Q: The target is the flagellar protein FlgN from Gammaproteobacteria: MPDQITANTAKEIEILFVEGISLSSKLEFTLDNERQALENQDRHRLETLSELKSNQLDLLSSNDHQLIDMLTKSGIPKEVNGIDTLISLTPLKQQTELFKLWDNHKVKLKACKEKNIINGRIIERSRSVVDHLLNIINSGGPPQASLYEASGKSNPQEGSRTIAKA

The starting minibinder has 78 residues: MTVEEMIETLLFVIIVVTYGIKTYSGSYTEEERQELADAFEELIEALKKRSDDPEKIEMLEEALEQYKKAFEKWKKEN

Backbone model:
């Protein structure tokens, strides 16, 4: 059976939630900037964001580990509702605010996760760009742009695009 | 695509996948990351033969070196 949580420990939980909301809000803003840099092909901005994002992720991971440690110390299984159970063991006076903070933190984490997935998909498209460049090079290299008239440009093809493959 | 466009595109891609190693550590497998390193080397060598801009080629080589460093660090942590 999980032990009751003292008011002092409940305050520690509150501090972790407030910190987590702040960290996830900052990360969400960084992810917006990352999206813009990816869409605008702003390589200098991505280089600037790299260390910032990595540090934010490390701090958020540390925050998460501290919350998980509190579950372990309180004898609560590491399950989806573990934090809800932890809060339910705090003094009643503190429970309403703790549930509100936890809900805010979960909303921010979900937003970060969703934005991170989208940006990750953009990064994963890089493989198809590399394959395209390799295809051009292996077909005898890029055409000299100055050698083609704008209106009369031939499509450099590697040969027939389709062998009518059944 | 012109040679210049290929160079700018490749430079951006190398920086993006290096960024991905640092911030999306699970997006590509080790095999995929090695294949990317090999492809980058092949592309840079081909573009070096076709380019009249040694500064841009140097930028590509530096970007590849940063990718390789990030990949080696990733291998040690994974």
């Amino acid at each position: 059976m999980p032990d009751q949580i003292t008011a002092n420990t409940a305050k520690e939980i509150e501090i972790l939630f407030v910190e987590g909301i702040s960290l996830s809000s900052k990360l969400e803003f960084t992810l917006d900037n990352e999206r813009q840099a990816l869409e605008n092909q702003d390589r200098h901005r991505l280089e600037t964001l790299s260390e910032l994002k990595s540090n934010q992720l490390d701090l958020l991971s540390s925050n998460d580990h501290q919350l998980i440690d509190m579950l372990t110390k309180s004898g609560i299984p590491k399950e989806v509702n573990g934090i809800d159970t932890l809060i339910s063991l705090t003094p009643l006076k503190q429970q309403t605010e703790l549930f509100k903070l936890w809900d805010n933190h979960k909303v921010k984490l979900k937003a970060c996760k969703e934005k991170n997935i989208i940006n990750g998909r953009i990064i994963e498209r890089s493989r198809s760009v590399v394959d395209h460049l390799l295809n051009i090079i292996n077909s005898g290299g890029p055409p000299q742009a100055s050698l083609y008239e704008a209106s009369g440009k031939s499509n450099p093809q590697e040969g027939s695009r389709t062998i009518a493959k059944a | 695509m012109t040679v210049e466009e290929m160079i700018e595109t490749l430079l951006f891609v190398i920086i993006v996948v290096t960024y991905g190693i640092k911030t999306y550590s699970g997006s590509y497998t080790e095999e995929e990351r090695q294949e990317l390193a090999d492809a980058f080397e092949e592309l840079i060598e081909a573009l070096k033969k076709r380019s009249d801009d040694p500064e841009k080629i140097e930028m590509l080589e530096e970007a590849l070196e940063q990718y390789k460093k990030a990949f080696e660090k990733w291998k040690k942590e994974n």

Where do they meet?

A: The binder's first helix lies along target residues including Glu34, Leu38, Arg43 and Leu46. Its first two helices also cover a hydrophobic target strip formed by Val129, Val130, Leu133, Leu134 and Ile137, and the loop between them reaches target Ile123 and Glu124. Every structure and binding outcome here is computed, not measured. Each mutant is built on the best design so far, called the reference.

Q: Binder Tyr19 hydrogen-bonds to target Glu34 and touches Leu46, Leu49 and Ser50, while binder Met59 grazes target Arg43. Does Y19R+M59F leave binding intact?

A: No, it is predicted to impair binding. Arg19 touches only target Glu47 and Ser50, and Phe59 finds no lasting contact. Losing the tyrosine's bond and ring packing is the likely cost, though neither mutation is tested alone.

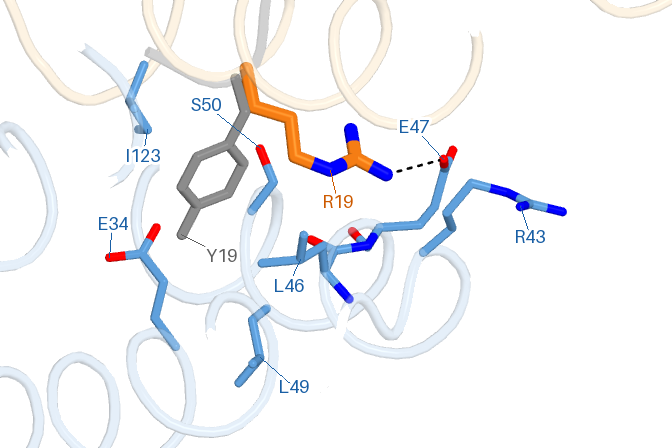
Y19R near target Glu34, Leu46, Glu47 and Ser50, with the old side chain gray, the new one orange and target residues blue. Here and below, any dashes link polar atoms that lie close in one sampled model; the discussion ignores those that don't recur across predictions.

Q: Binder Phe12 rests against target Leu38, Gln41, Arg43 and Leu46, and binder Leu43 against target Leu133, Leu134 and Ile137. Would one expect F12M+L43Q to bind less well?

A: Yes, much weaker binding is predicted. Met12 loses both target leucines. Gln43 hydrogen-bonds to the backbone of target Val130 but leaves Leu133. Two hydrophobic patches probably suffer at once.

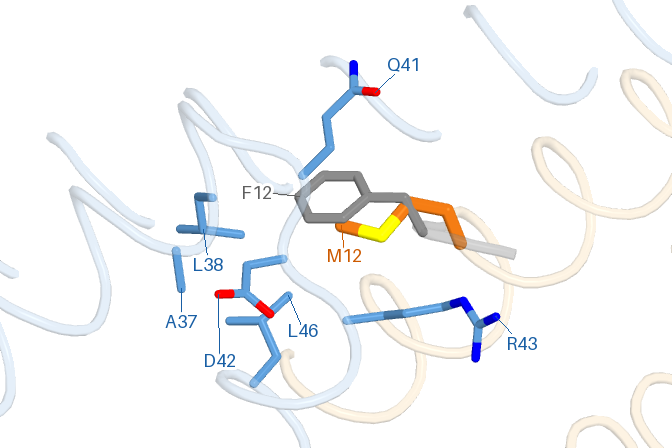
F12M beside target Leu38, Gln41, Arg43 and Leu46.

Q: Binder Val13 touches target Val129, and binder Val17 brushes target Ser126. Where does V13N+V17K land relative to the reference?

A: Far below it in predicted binding. Asn13 shifts to target Ser126 and Val130, while Lys17 meets target Ser126 and Arg127 and bonds to the Ile123 backbone. One hydrogen bond probably cannot repay stripping water from two polar groups.

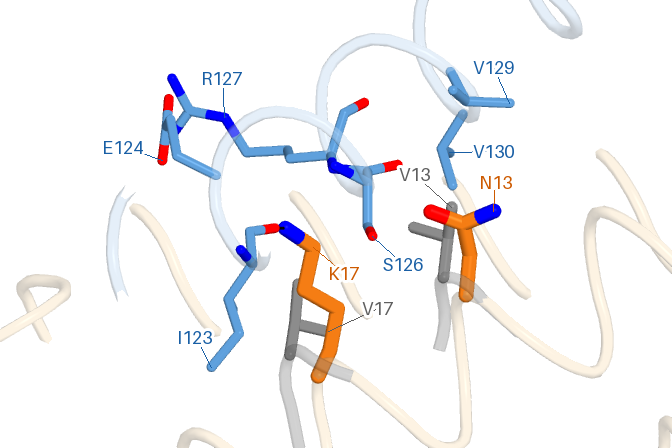
V13N+V17K facing target Ile123, Ser126, Arg127 and Val129.

Q: Binder Leu10 sits on target Leu133, and binder Tyr28 hydrogen-bonds to the target backbone at Ile123 and Glu124. Is L10F+Y28Q harmful or helpful?

A: Harmful, the predictions suggest. Phe10 hardly reaches target Leu133, and Gln28 only skims target Glu124 and Arg127. Either the looser packing or the missing bonds could be responsible.

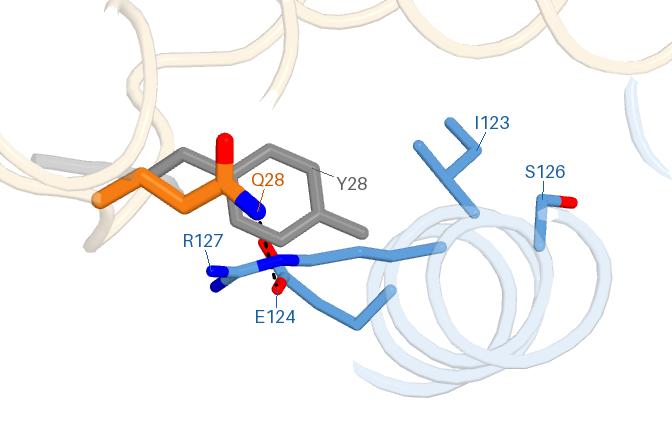
Y28Q near target Ile123, Glu124 and Arg127.

Q: Back to binder Val13, on target Val129, and binder Met59, near target Arg43. Does V13L+M59E leave binding intact?

A: Yes, predicted binding is essentially untouched. Leu13 spans target Ser126, Val129 and Val130, and Glu59 forms a salt bridge with target Arg43. A larger hydrophobic residue seems tolerated at 13, but the extra contacts bring no clear gain, so neither mutation is kept.

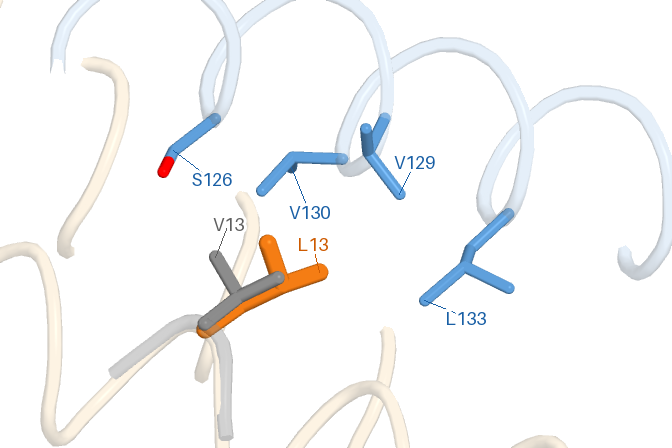
V13L against target Ser126, Val129 and Val130.

Q: Y19I+L47Q replaces the tyrosine bonded to target Glu34 and a leucine just within reach of target Ile137. Is weaker binding predicted?

A: Yes, the predicted loss is large. The mutant cannot be placed reliably on the target, so its contacts are unknown. Isoleucine lacks the tyrosine's reach and hydroxyl, which may matter.

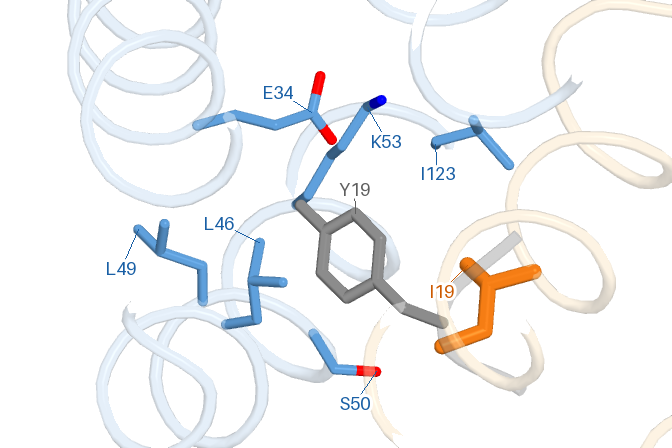
Y19I, laid onto the reference's pose, near target Glu34, Leu46 and Ser50.

Q: Binder Glu35 forms a salt bridge with target Arg127, and binder Phe40 touches target Val130. Where does E35Q+F40Y land?

A: Below the reference, as modelled. Tyr40 retains that contact, but Gln35 only grazes the arginine, and binder Tyr28 loses its bond to target Ile123. The missing charge or a hydroxyl beside a nonpolar surface might be the cost.

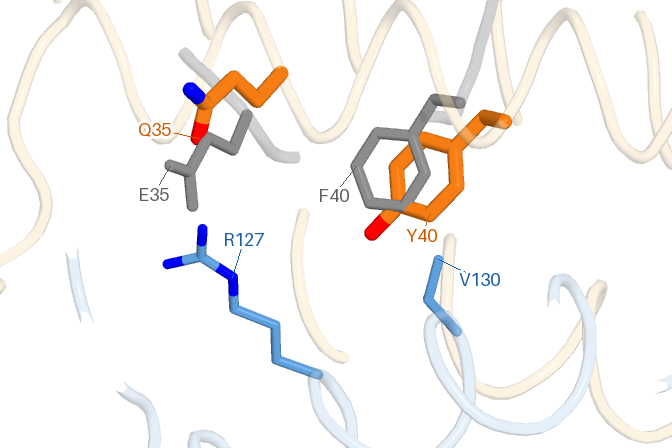
E35Q+F40Y beside target Arg127 and Val130.

Q: Binder Lys22 skims target Ser50 and Ser54, and binder Ala46 touches target Ile137. Is K22S+A46L harmful or helpful?

A: Neither, by prediction. Ser22 hydrogen-bonds to target Ser50. Binder Leu46 and Leu47 contact target Ile137 while binder Leu43 lets go of it, so packing seems merely redistributed.

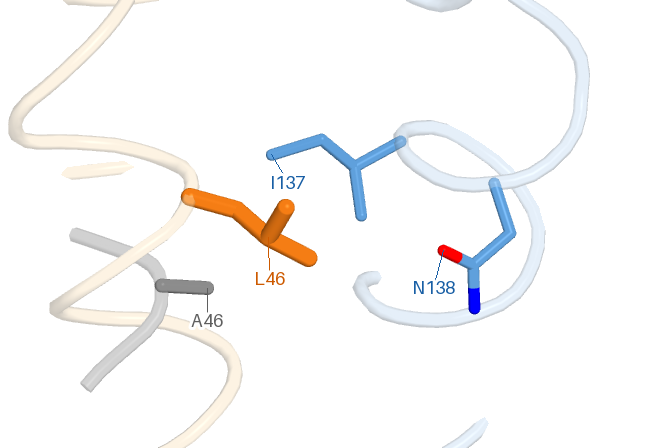
A46L next to target Ile137 and Asn138.

Q: F12Y+L43R changes the phenylalanine on target Leu38 and Leu46 and the leucine on the hydrophobic strip. Does binding survive intact?

A: No, it is predicted to suffer badly. Tyr12 keeps target Gln41 and Arg43 but loses both leucines. Binder Arg43 bonds to the backbone of target Leu134 and leaves Leu133. As with F12M+L43Q, a new hydrogen bond apparently cannot replace hydrophobic fit.

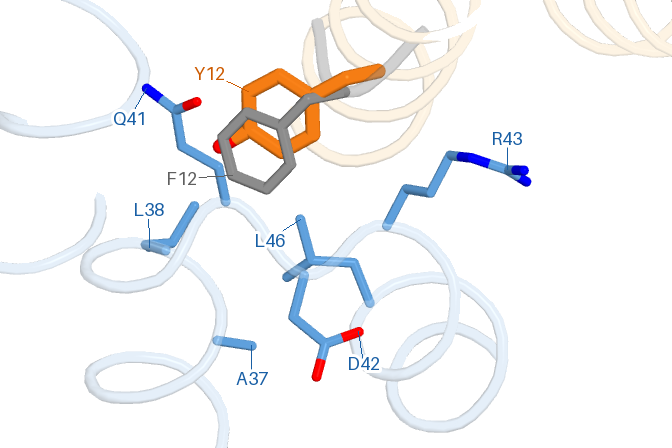
F12Y among target Leu38, Gln41, Arg43 and Leu46.

Q: Binder Glu35 pairs with target Arg127, and binder Leu36 lies against target Arg127 and Val130. Is E35D+L36M expected to bind less well?

A: No, comparable binding is expected. Met36 keeps both contacts, while the shorter Asp35 scarcely reaches the arginine. That salt bridge looks dispensable, which casts some suspicion on F40Y earlier.

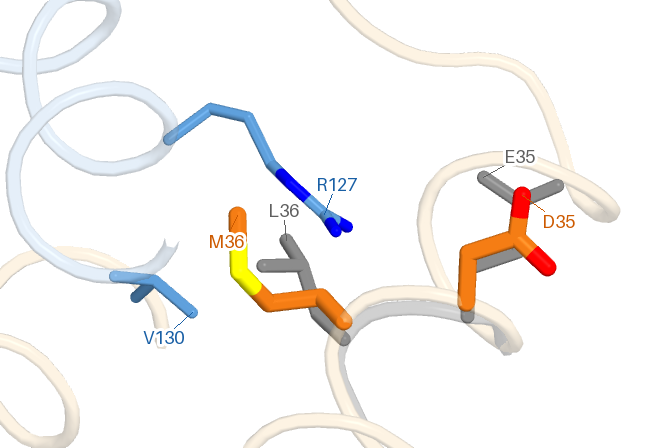
E35D+L36M alongside target Arg127 and Val130.

Q: Binder Glu32 lightly touches target Arg127, and binder Arg50 rests on target Pro142. Where does E32R+R50S land?

A: Below the reference in predicted binding. Arg32 puts a positive charge near target Arg127, Ser50 nearly loses the proline, and binder Tyr28 loses both bonds to the target backbone, though it gains another to Glu124. Charge repulsion is a plausible cause.

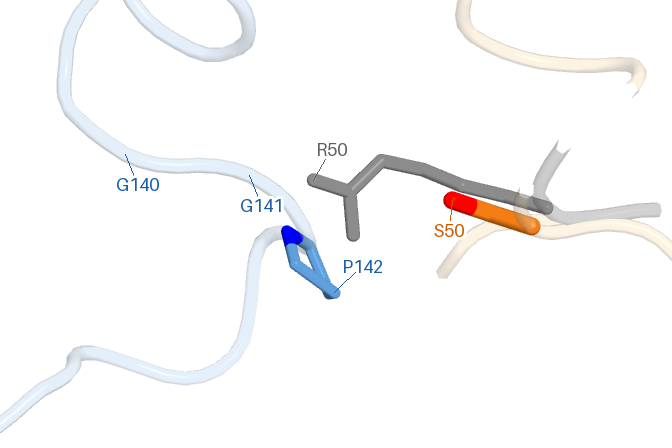
R50S near target Gly140, Gly141 and Pro142.

Q: Binder Glu42 contacts target Leu134, and binder Leu47 brushes target Ile137. Does E42L+L47Y hurt or help?

A: Neither, as computed. Tyr47 settles against target Ile137, but Leu42 has no stable partner, and binder Met1 and Met6 lose contacts. Gains and losses may cancel.

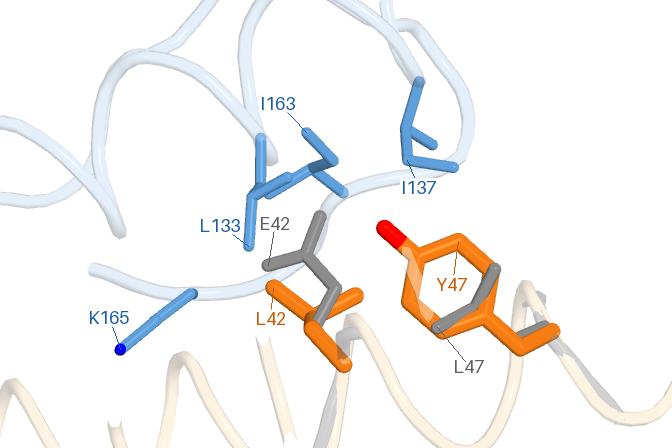
E42L+L47Y near target Leu133 and Ile137, with the old binder laid onto the new pose.

Q: Binder Val17 is at the edge of target Ser126, and binder Arg50 is on target Pro142. Does V17I+R50S preserve binding?

A: Yes, modelled binding hardly changes. Ile17 sits against target Ser126, and Ser50 just grazes target Ala145. Unless the isoleucine compensates, R50S costs little, pointing to E32R as the earlier problem.

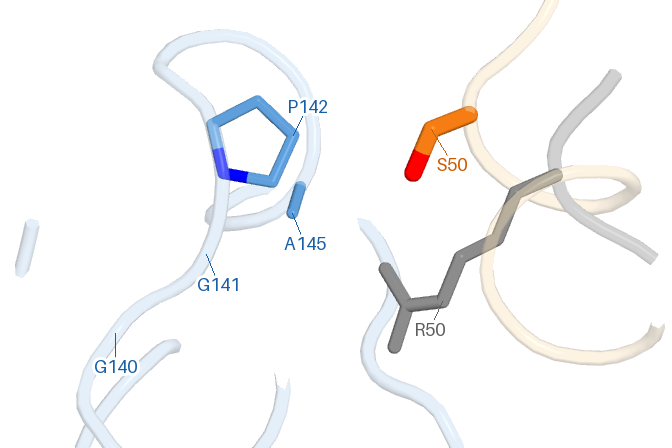
R50S near target Pro142 and Ala145.

Q: Binder Met1 touches target Leu133 and Ile136, and binder Leu43 spans target Leu133, Leu134 and Ile137. Would one expect M1Q+L43A to bind less well?

A: Yes, weaker binding is predicted. Gln1 has no persistent contact, and Ala43 reaches only target Leu134, probably leaving the strip poorly covered. The starting design is still the reference.

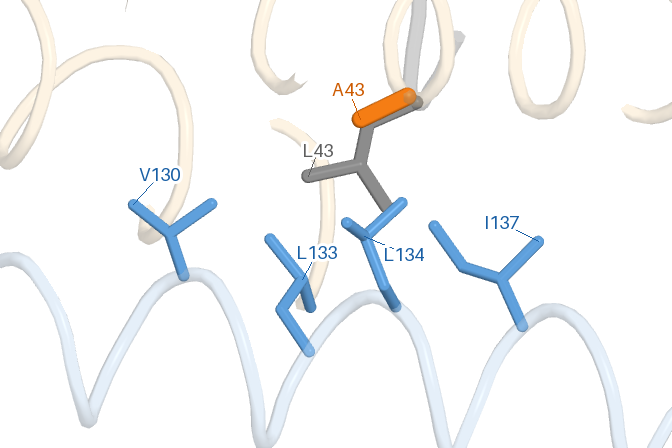
L43A opposite target Leu133, Leu134 and Ile137.

Q: Binder Thr23 touches target Lys53, while binder Leu64, in the third helix, has no regular target contact. Where does T23L+L64Y land?

A: Above the reference in predicted binding, so both mutations carry forward. Leu23 covers target Ser50, Lys53 and Ser54, and binder Thr9 and Ser27 gain contacts with target Leu133 and Glu124, respectively. Tyr64 stays off the interface. The leucine's longer nonpolar reach may explain the gain, though an indirect effect of Tyr64 is possible.

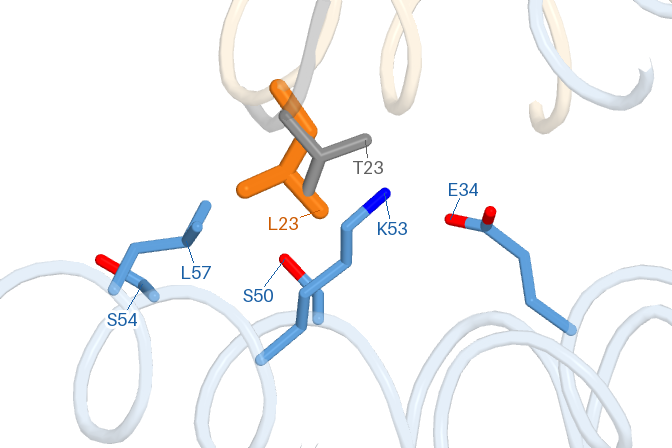
T23L beside target Ser50, Lys53 and Ser54.

Q: Binder Arg33 and Ala37, in the second helix, make no lasting target contact. Is R33K+A37L harmful or helpful?

A: Neither, by prediction, and the reference stands. Both replacements also stay clear of the target, presumably why little changes.

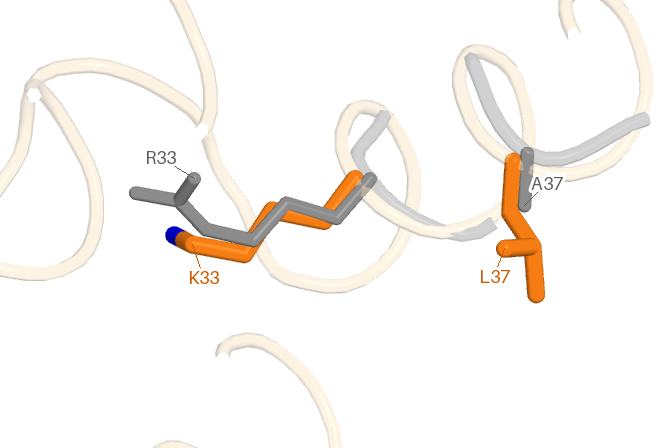
R33K+A37L, with no target residue close enough to draw.

Q: Binder Tyr19 still hydrogen-bonds to target Glu34, and binder Glu32 sits near target Arg127. Does Y19F+E32K leave binding intact?

A: No, predicted binding falls sharply. Phe19 keeps the ring contacts but cannot make the bond. Lys32 only brushes the arginine, and binder Ser27 and Tyr28 lose contacts. Both the missing hydroxyl and the reversed charge fit earlier losses, so neither takes sole blame.

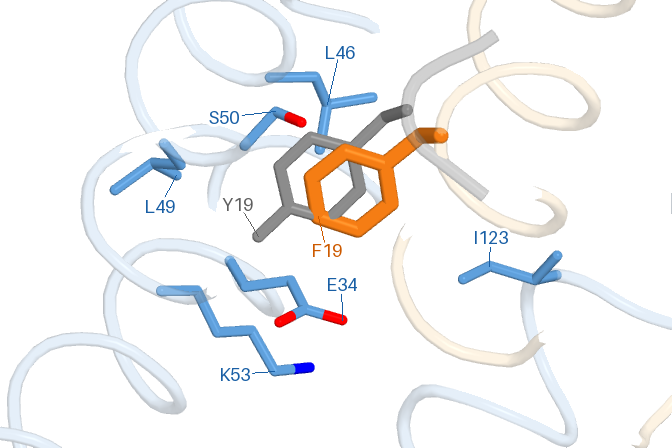
Y19F near target Glu34, Leu46, Ser50 and Ile123.

Q: In the binder's loop, Ser25 has no stable target partner and Ser27 touches target Glu124. Is S25P+S27L predicted to bind less well than the reference?

A: No, better binding is predicted, and both mutations are kept. Pro25 lies against target Ser160 and Arg161. Leu27 covers target Ile123 and Glu124, and its backbone hydrogen-bonds to target Lys153. Binder Gly26 and Leu27 both bond, backbone to backbone, with target Gly159. Proline may stiffen the loop while leucine adds nonpolar surface, but their shares cannot be separated.

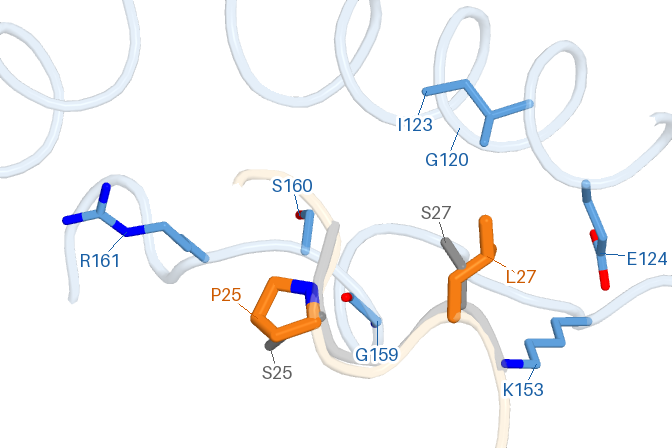
S25P+S27L near target Ile123, Glu124, Lys153 and Gly159 to Arg161, with the old binder laid onto the new pose.

Q: Which design is best overall?

A: The one carrying T23L+S25P+S27L+L64Y, predicted to bind far better than the start, with a confidently modelled interface: MTVEEMIETLLFVIIVVTYGIKLYPGLYTEEERQELADAFEELIEALKKRSDDPEKIEMLEEAYEQYKKAFEKWKKEN

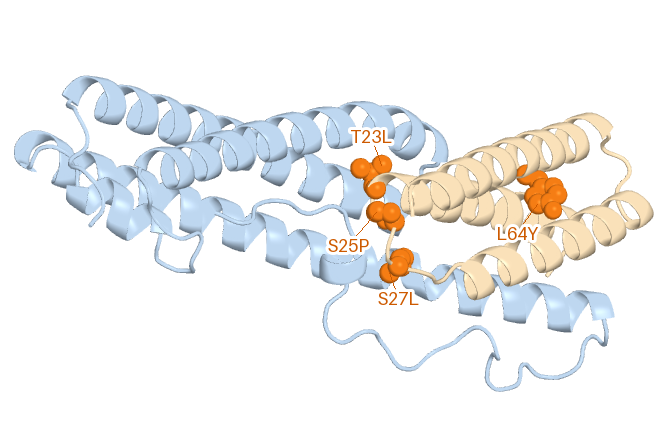
The final complex, with the target pale blue, the binder pale orange and side chains that differ from the start as orange spheres.

Q: What does this target want from a binder?

A: The predictions favor a hydrophobic face held by a few precise polar contacts, although paired mutations make each position's role an inference. On the binder, that means Phe12 against target Leu38 and Leu46, nonpolar residues at 13 and 17, and Leu10 and Leu43 on the strip around target Leu133. Tyrosines are favored at 19 and 28, bonding to target Glu34 and the Glu124 backbone. Leucine at 23 and a loop with Pro25 and Leu27 extend the interface.

The predictions argue against polar or small residues at binder position 43, polar ones at 13 and 17, replacing Phe12 or Tyr19, and a positive charge at 32, beside target Arg127.